The target is a phage tail assembly protein from Burkholderiales.

Target sequence: MEPITHTLKHPVELKNKDGDVIETITELQLKRFKGADIRAIGNAKSKGEGEMMAVMISRSAGIPPSTFDQLDGEDVTEVGVLVAGFIGGALQIGVT

Starting nanobody, numbered sequentially along the chain: QVQLVESGGGPVEAGGSLRLSCAASGRTDNILLMAWFRQAPGKEREFLSVLPLFFGLRSIADSVKGRFTMSRDPAKITVYLQMNGLKPEDTAVYYCAASTEGPSSLEDLEETFKDWGQGTQVTVSS

Backbone model:
Amino acid sequence: MEPITHTLKHPVELKNKDGDVIETITELQLKRFKGADIRAIGNAKSKGEGEMMAVMISRSAGIPPSTFDQLDGEDVTEVGVLVAGFIGGALQIGVT
Amino acid sequence: QVQLVESGGGPVEAGGSLRLSCAASGRTDNILLMAWFRQAPGKEREFLSVLPLFFGLRSIADSVKGRFTMSRDPAKITVYLQMNGLKPEDTAVYYCAASTEGPSSLEDLEETFKDWGQGTQVTVSS
């Protein structure tokens, strides 16, 4: 299954410690989950919906939590709809 | 074999509000997404809002942003569409849809949904 490309409505600027922009993220490549991702998502679910969402999106997009934290809420919502489709039967992992 | 039943439509005066409901029954265990669409006479069906059942997140179309809000009942597979500030151009048949699969893109949302309700008529008078 090919990754889904999502163009951010609000690009994220990554900066070095001097404050210089070293990269601007304008789109995310959203990948399906592997077993390690499913485990991490299951663990995050026990910490609440917000943590679960952060882990799901970060792992699908291959971005660190610090980059996720900079995403605009509108982009988080749209990406959330897209990655929710990857969870399907995978969330039968017995974390409940 | 998901059955979707919309309710809450009807006549309403411009500026008024309505709340639509959609109850899912049958094989609901695998539903990932639920959505609202509408179709006005002589027009193509229009996406309004989609909600992943795992999250409280919702996406809403620009044309109705600020006026319509989608929500869910966490105790059962029921979603709502709160419609405020209604205008005559909101007159349409409103459809609930469900999917057990994710979309390939936000542009392909309608194609993703395989289970549809019969629709409920909303008529906004001036």
């Amino acid at each position: 299954m090919e990754p889904i490309t999502h163009t951010l409505k609000h690009p994220v600027e990554l900066k070095n410690k001097d404050g210089d922009v070293i990269e601007t993220i304008t789109e995310l490549q959203l990948k399906r989950f592997k077993g390690a991702d499913i485990r991490a998502i299951g663990n995050a679910k026990s910490k609440g919906e917000g943590e679960m969402m952060a882990v799901m999106i970060s792992r699908s997009a291959g971005i660190p939590p610090s980059t996720f934290d900079q995403l605009d809420g509108e982009d988080v919502t749209e990406v959330g709809v897209l990655v929710a489709g990857f969870i399907g039967g995978a969330l039968q992992i017995g974390v409940t | 074999q998901v059955q979707l039943v919309e309710s809450g439509g009807g006549p309403v005066e411009a500026g008024g509000s309505l709340r639509l409901s959609c109850a899912a029954s049958g094989r609901t265990d695998n539903i990932l997404l639920m959505a609202w669409f509408r179709q006005a006479p002589g027009k193509e069906r229009e996406f309004l809002s989609v909600l992943p059942l795992f999250f409280g997140l919702r996406s809403i179309a620009d044309s109705v942003k600020g006026r319509f809000t989608m929500s869910r009942d966490p105790a059962k597979i029921t979603v709502y569409l709160q419609m405020n500030g209604l205008k005559p151009e909101d007159t349409a048949v409103y459809y609930c849809a469900a999917s057990t699969e994710g979309p390939s893109s936000l542009e392909d949302l309608e194609e993703t949904f395989k289970d549809w309700g019969q629709g409920t008529q909303v008529t906004v008078s001036s």

All structures and outcomes here are model predictions, and experiments might show something different.

What happens to predicted affinity when N30H, L57N and S104W are introduced into the binder? It falls sharply. In the starting design, Leu57 in CDR2 rests against the target's Met53, Thr77 and Gly80, while Asn30 in CDR1 and Ser104 in CDR3 only graze the target's Gln92 and Ile4. The variant cannot be placed on the target with confidence. Lost packing at 57 or the bulk of tryptophan at 104 could be responsible, but the edits cannot be separated. The starting sequence remains the working design.

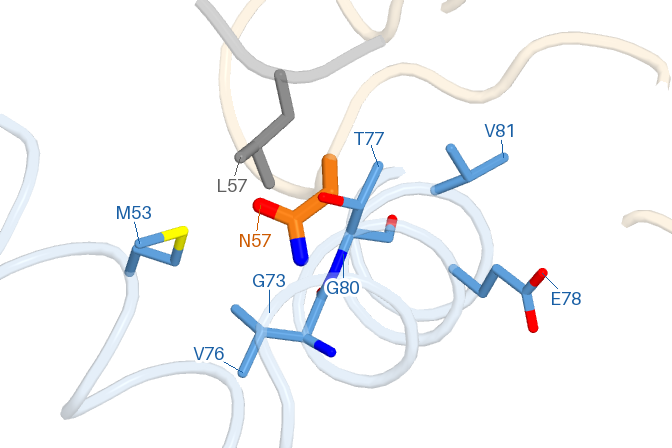
L57N, with the variant laid onto the earlier pose, showing the old side chain in gray, the new one in orange and target residues including Met53, Thr77 and Gly80 in blue. Only one of the repeated predictions is pictured each time, with dashes for its possible hydrogen bonds; the text counts only contacts that most of the models share.

Evaluate R58L with S59D: is the modelled binder better, worse or equivalent? Equivalent. In CDR2, Leu58 brushes the target's Thr77 just as arginine did, while Asp59 brings a negative charge close to the target's Glu78. Nearby contacts shift: the binder's Leu33 and Leu109 replace Val50 against target Val81, Phe55 trades target Glu49 for Gly80, and Gly56 loses its backbone hydrogen bond to Glu49. Gains and losses may cancel, and neither edit is kept.

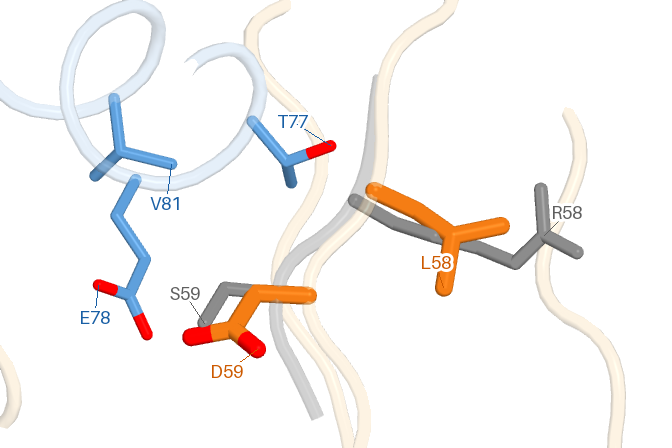
S59D and R58L near the target's Thr77, Glu78 and Val81.

Does the L32E variant gain or lose predicted affinity? It loses affinity. Leu32 in CDR1 lies against the target's Gly85 and Gly88, and with glutamate the model finds no reliable pose. Glycines leave a flat stretch of backbone that a nonpolar side chain can cover. A carboxylate would probably give up water there without finding a compensating charge. Leu32 stays.

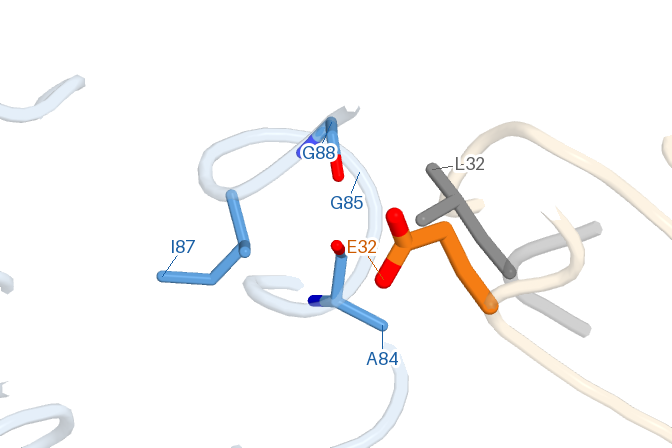
L32E beside the target's Ala84, Gly85, Ile87 and Gly88.

Is V50A expected to strengthen the binder's hold on the target? No, predicted binding gets weaker. Val50 in CDR2 presses on Val81 of a target helix, and the alanine variant has no dependable placement. Alanine is nonpolar too, but shorter, so it may leave a gap against Val81 or support the binder's own loop less well. Val50 stays.

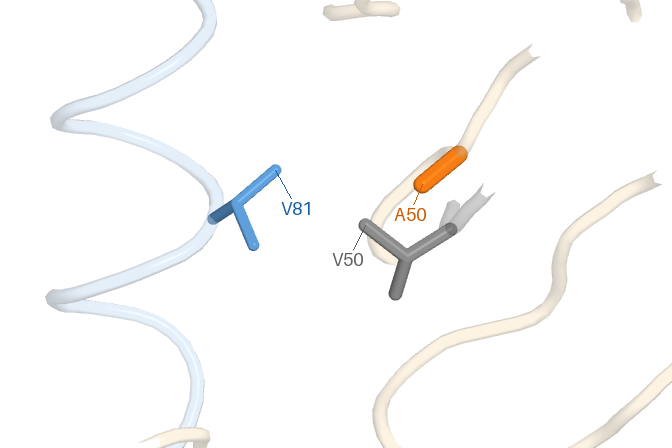
V50A next to the target's Val81.

Pick the word for the modelled binding of the variant with S59A and L106G: stronger or weaker? Much weaker. Ser59 makes only glancing contact with the target's Thr77, Glu78 and Val81, whereas Leu106 in CDR3 sits firmly against Glu78, Val81 and Leu82. No trustworthy pose emerges after the edits. Glycine removes a whole hydrophobic side chain and loosens the backbone, making L106G the likelier cause, though it is not tested alone. Both edits are dropped.

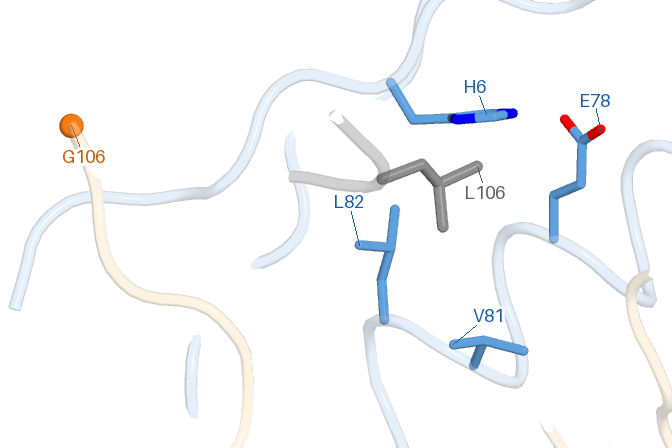
L106G, with the variant laid onto the earlier pose, near the target's His6, Glu78, Val81 and Leu82.

Can the variant with S104R and L106M out-bind the working design in the model? Yes, it can. Met106 keeps leucine's contacts with the target's Glu78, Val81 and Leu82, and its flexible chain may fit them more closely. Where Ser104 grazed only the target's Ile4, Arg104 also reaches Glu2 and Leu82, though lightly. A positive charge could suit the neighbourhood of Glu2, but no salt bridge is evident. Either edit or both may help, and the pair enters the working design.

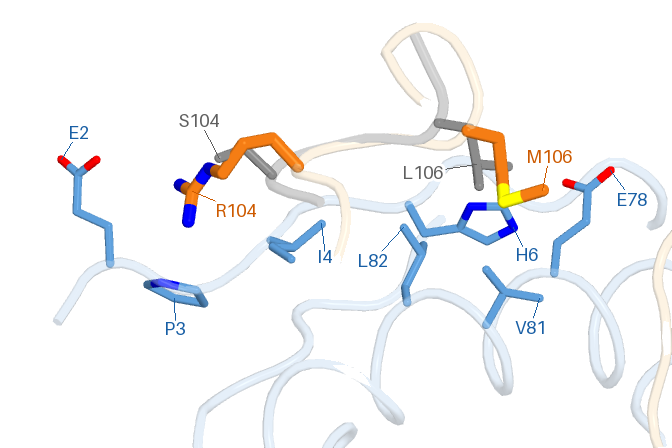
L106M and S104R among the target's Glu2, Ile4, Glu78, Val81 and Leu82.

What happens to computed affinity when G102L is introduced? It drops steeply. Gly102 in CDR3 just meets the target's Gly85, and the leucine variant cannot be positioned reliably. Two glycines can approach very closely, so there may be no room for a side chain. The loop may also need a backbone bend that glycine adopts most easily. Gly102 is retained.

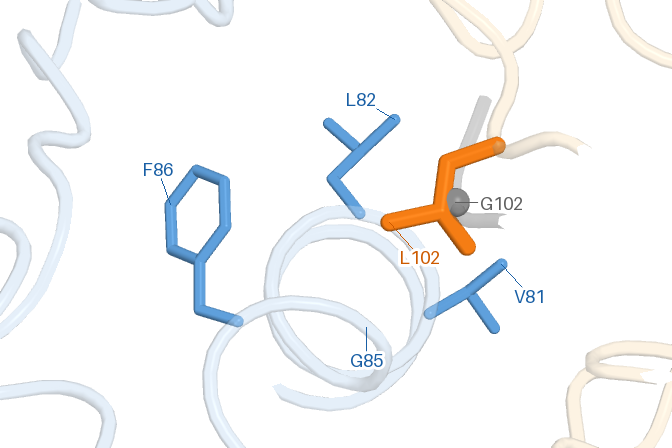
G102L facing the target's Val81, Leu82, Gly85 and Phe86.

Evaluate F54I with M106L: a better, worse or equivalent binder by prediction? Equivalent. In the working design, Phe54 in CDR2 spans the target's Met56, Ala84, Ile87 and Gln92. The smaller isoleucine holds on to Met56 and Ala84 only. Restoring Leu106 preserves the packing against the target's Glu78, Val81 and Leu82. Both positions appear to accept another sizeable hydrophobic residue, although opposing effects could be hidden in the pair. The working design keeps Phe54 and Met106.

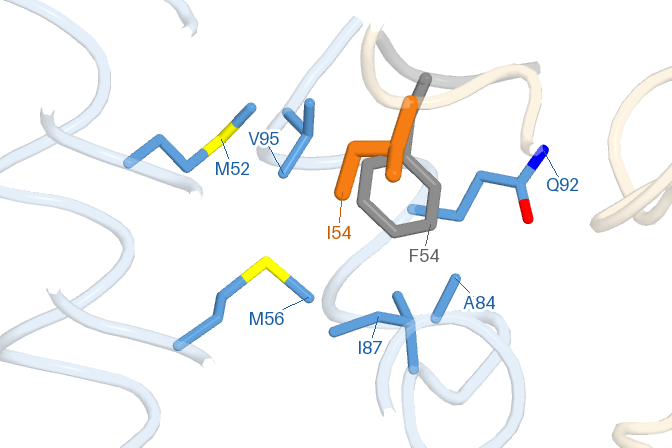
F54I near the target's Met52, Met56, Ala84, Ile87 and Gln92.

Does the variant with L32Y, G56Q and L57F gain or lose modelled affinity? It loses affinity. Tyr32 lies on the target's Gly88 as leucine did, and Gln56 preserves the backbone hydrogen bond to the target's Glu49. Phe57 still meets the target's Met53 but gives up leucine's contact with Thr77. Every edit adds bulk without adding a partner, so crowding is plausible, but the contacts single out no culprit. None is carried forward.

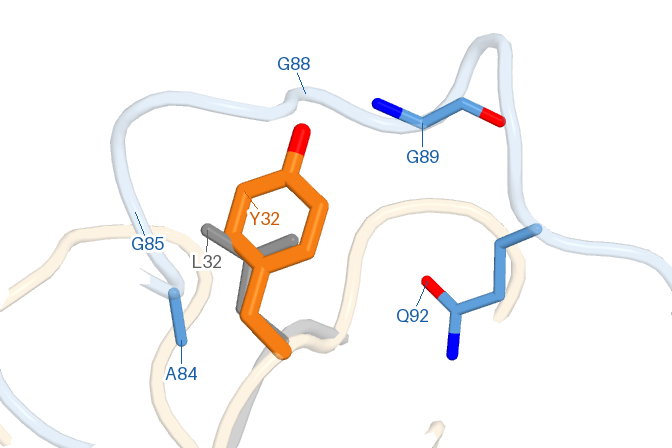
L32Y beside the target's Ala84, Gly85, Gly88 and Gln92.

Do P52V, F55L and L57S together strengthen the binder's predicted grip? Yes, they strengthen it. Within CDR2, Val52 covers the target's Val81 and Ala84 as proline did. Leu55 keeps phenylalanine's contacts with the target's Met53 and Met56 and adds Met52, while Ser57 stays against Met53 and lets go of Thr77. The binder's Leu32 also moves from target Gly88 to Ala84.

Leucine may nestle among the methionines better than a flat ring, and replacing proline may let the loop settle, but no edit can be credited alone. Since Ser57 also loses Thr77, that contact by itself is unlikely to explain the previous variant's decline. All three edits join the working design.

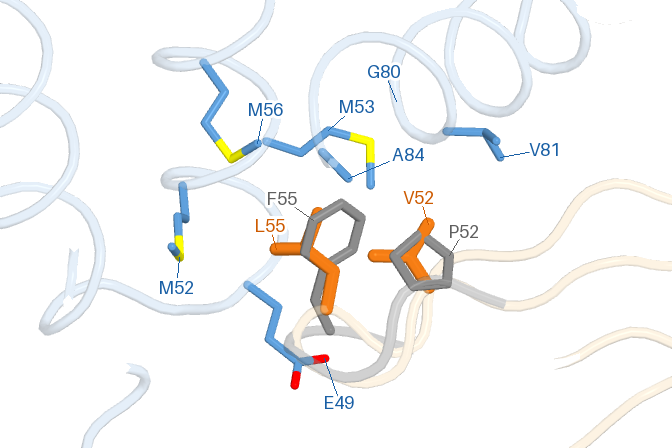
F55L and P52V against the target's Met52, Met53, Met56, Val81 and Ala84.

Is the computed binding of the R58A variant stronger or weaker? Stronger. Arginine and alanine at 58 both merely skim the target's Thr77, and the new contacts appear elsewhere: the binder's Phe54 now meets target Leu91, and Ser59 settles against Thr77. Removing a long charged side chain may let CDR2 seat itself better. Leucine here brought no predicted gain, though it came with S59D and in an earlier design. R58A is carried forward.

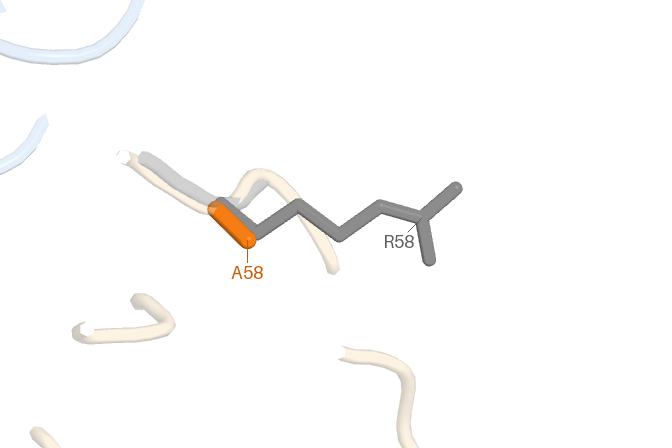
R58A, with no target residue close enough to be drawn.

Can the L33V variant beat the working design in predicted binding? No, it falls short. Leu33 in CDR1 reaches the target's Val81, but valine makes no lasting contact with the target, and the binder's Phe54 loses its hold on Leu91 as well. Valine is a carbon shorter and branches nearer the backbone, which suggests that reach matters here along with hydrophobicity. Leu33 stays.

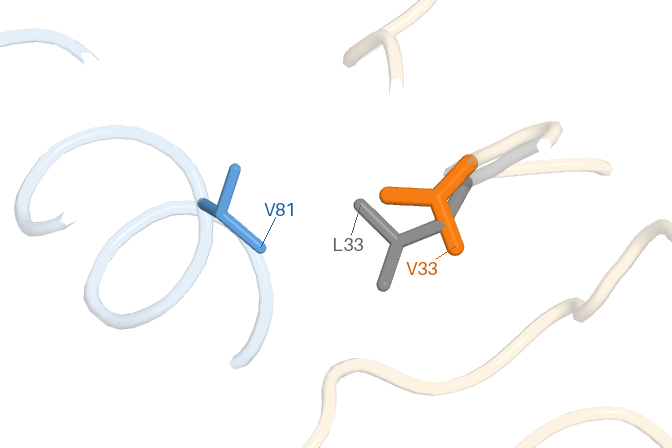
L33V near the target's Val81.

What happens to expected affinity when D29G and N30D are introduced? It holds steady. Asp29 and Asn30 in CDR1 only brush Gln92, in a target loop, and neither replacement keeps a steady contact. The pair effectively moves a negative charge one position along the rim of the interface, where little seems to depend on it. The edits are not kept.

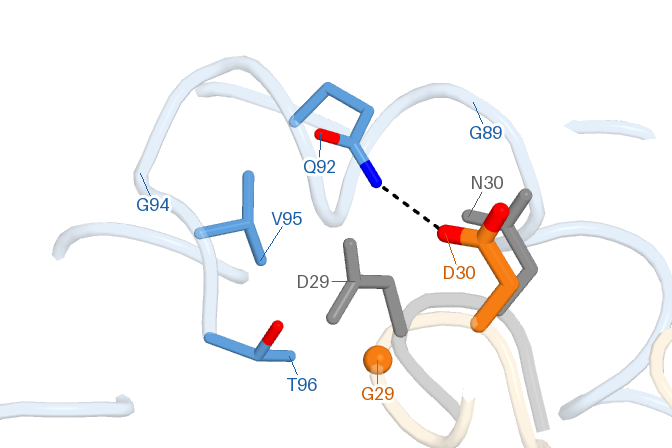
N30D and D29G near the target's Gln92, Gly94, Val95 and Thr96.

Evaluate D29G alone: better, worse or equivalent in the model? Equivalent. Glycine gives up aspartate's faint contact with the target's Gln92, and this time no new aspartate replaces the charge. Neither the contact nor the charge appears to contribute much. The working design keeps Asp29.

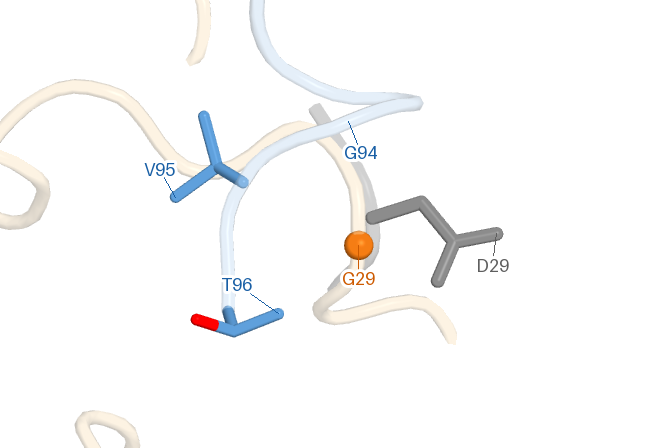
D29G near the target's Gly94, Val95 and Thr96.

Does the variant with N30D and T112V gain or lose predicted affinity? Neither; it is about unchanged. Asp30 forms a hydrogen bond to the target's Gln92, which asparagine only grazed. Position 112 in CDR3 has no persistent target contact as either threonine or valine. A hydrogen bond at an exposed edge competes with water, which may be why this one brings no clear benefit. Neither edit is adopted.

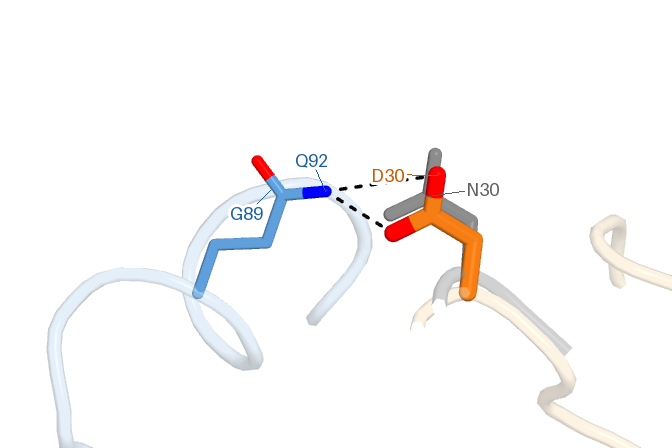
N30D beside the target's Gly89 and Gln92.

Do D29G and F113M tighten the modelled hold on the target? No, predicted binding stays roughly where it was. Gly29 again loses the light touch on the target's Gln92, and neither phenylalanine nor methionine at 113 in CDR3 engages the target steadily. Methionine may fill the ring's place within the binder well enough. The working design is unchanged.

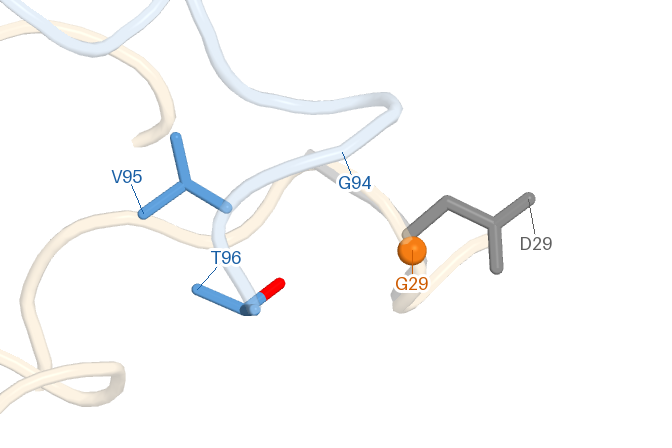
D29G with the target's Gly94, Val95 and Thr96 nearby.

Pick the word for predicted binding with D29G and S99A: stronger or weaker? Neither; about equal. Gly29 once more drops the contact with the target's Gln92. Position 99 in CDR3 has no lasting target partner before or after the edit, so removing its hydroxyl presumably changes little at the interface. Both edits are left out.

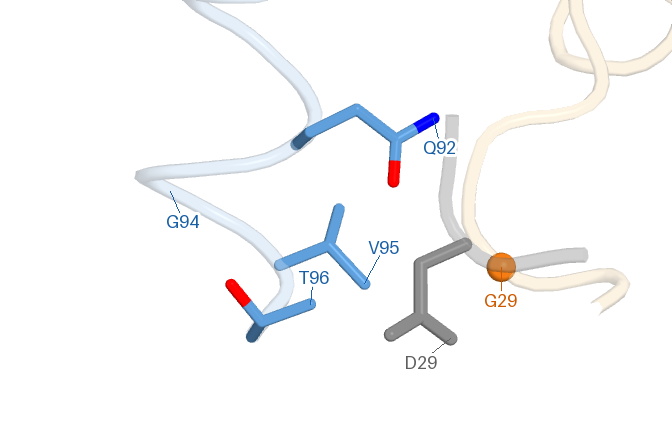
D29G near the target's Gln92, Gly94, Val95 and Thr96.

Can the P103Y variant out-bind the working design in the prediction? No, it falls far short. Pro103 in CDR3 sits against the target's Val81, and with tyrosine the model reaches no convincing pose. Proline offers a compact nonpolar surface and stiffens the loop. Tyrosine probably sacrifices that shape while forcing a large ring into a tight space. Pro103 stays.

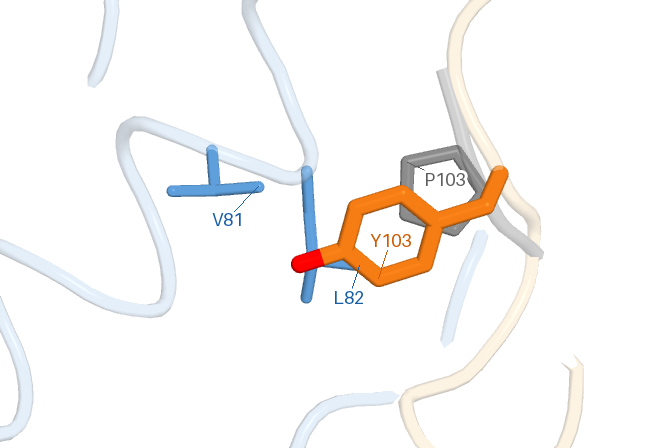
P103Y next to the target's Val81 and Leu82.

The best design overall carries P52V, F55L, L57S, R58A, S104R and L106M. It has a confidently modelled interface and is predicted to bind far better than the starting nanobody.

Final sequence: QVQLVESGGGPVEAGGSLRLSCAASGRTDNILLMAWFRQAPGKEREFLSVLVLFLGSASIADSVKGRFTMSRDPAKITVYLQMNGLKPEDTAVYYCAASTEGPRSMEDLEETFKDWGQGTQVTVSS

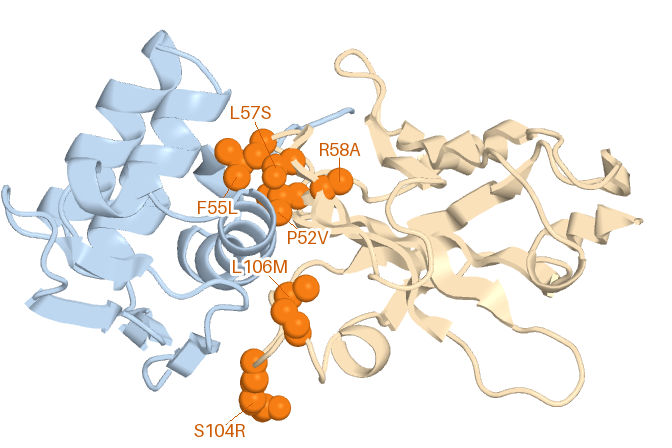
The whole final complex, with the target in pale blue, the binder in pale orange and the side chains that differ from the start as orange spheres.

The predictions favor a binder that covers this target's helical surface with closely fitted nonpolar side chains. Target Val81 is the hub, surrounded by the binder's Leu33, Val50, Val52, Pro103 and Met106. Positions 33 and 50 need the reach of leucine and valine respectively, and 106 suits leucine or methionine, which also cover target Leu82. Leu32 supplies nonpolar contact with target Ala84.

The target's Met52, Met53 and Met56 form a second patch, served by hydrophobic residues at binder positions 54 and 55, with Phe54 extending to Ile87 and Leu91. Nearby, the favored design has small residues at 57 and 58. Around the edge, the framework's Asp62, Lys65 and Arg72 form modelled salt bridges with the target's Lys9, Glu74 and Glu49 respectively, though no edit tests their value.

The predictions argue against a negative charge at binder position 32, against trimming the side chains around target Val81, and against bulky replacements for Gly102 or Pro103. The edits tried at binder positions 29, 99, 112 and 113, like aspartate at 30, make little computed difference, so the fit against the target's hydrophobic helices deserves attention first.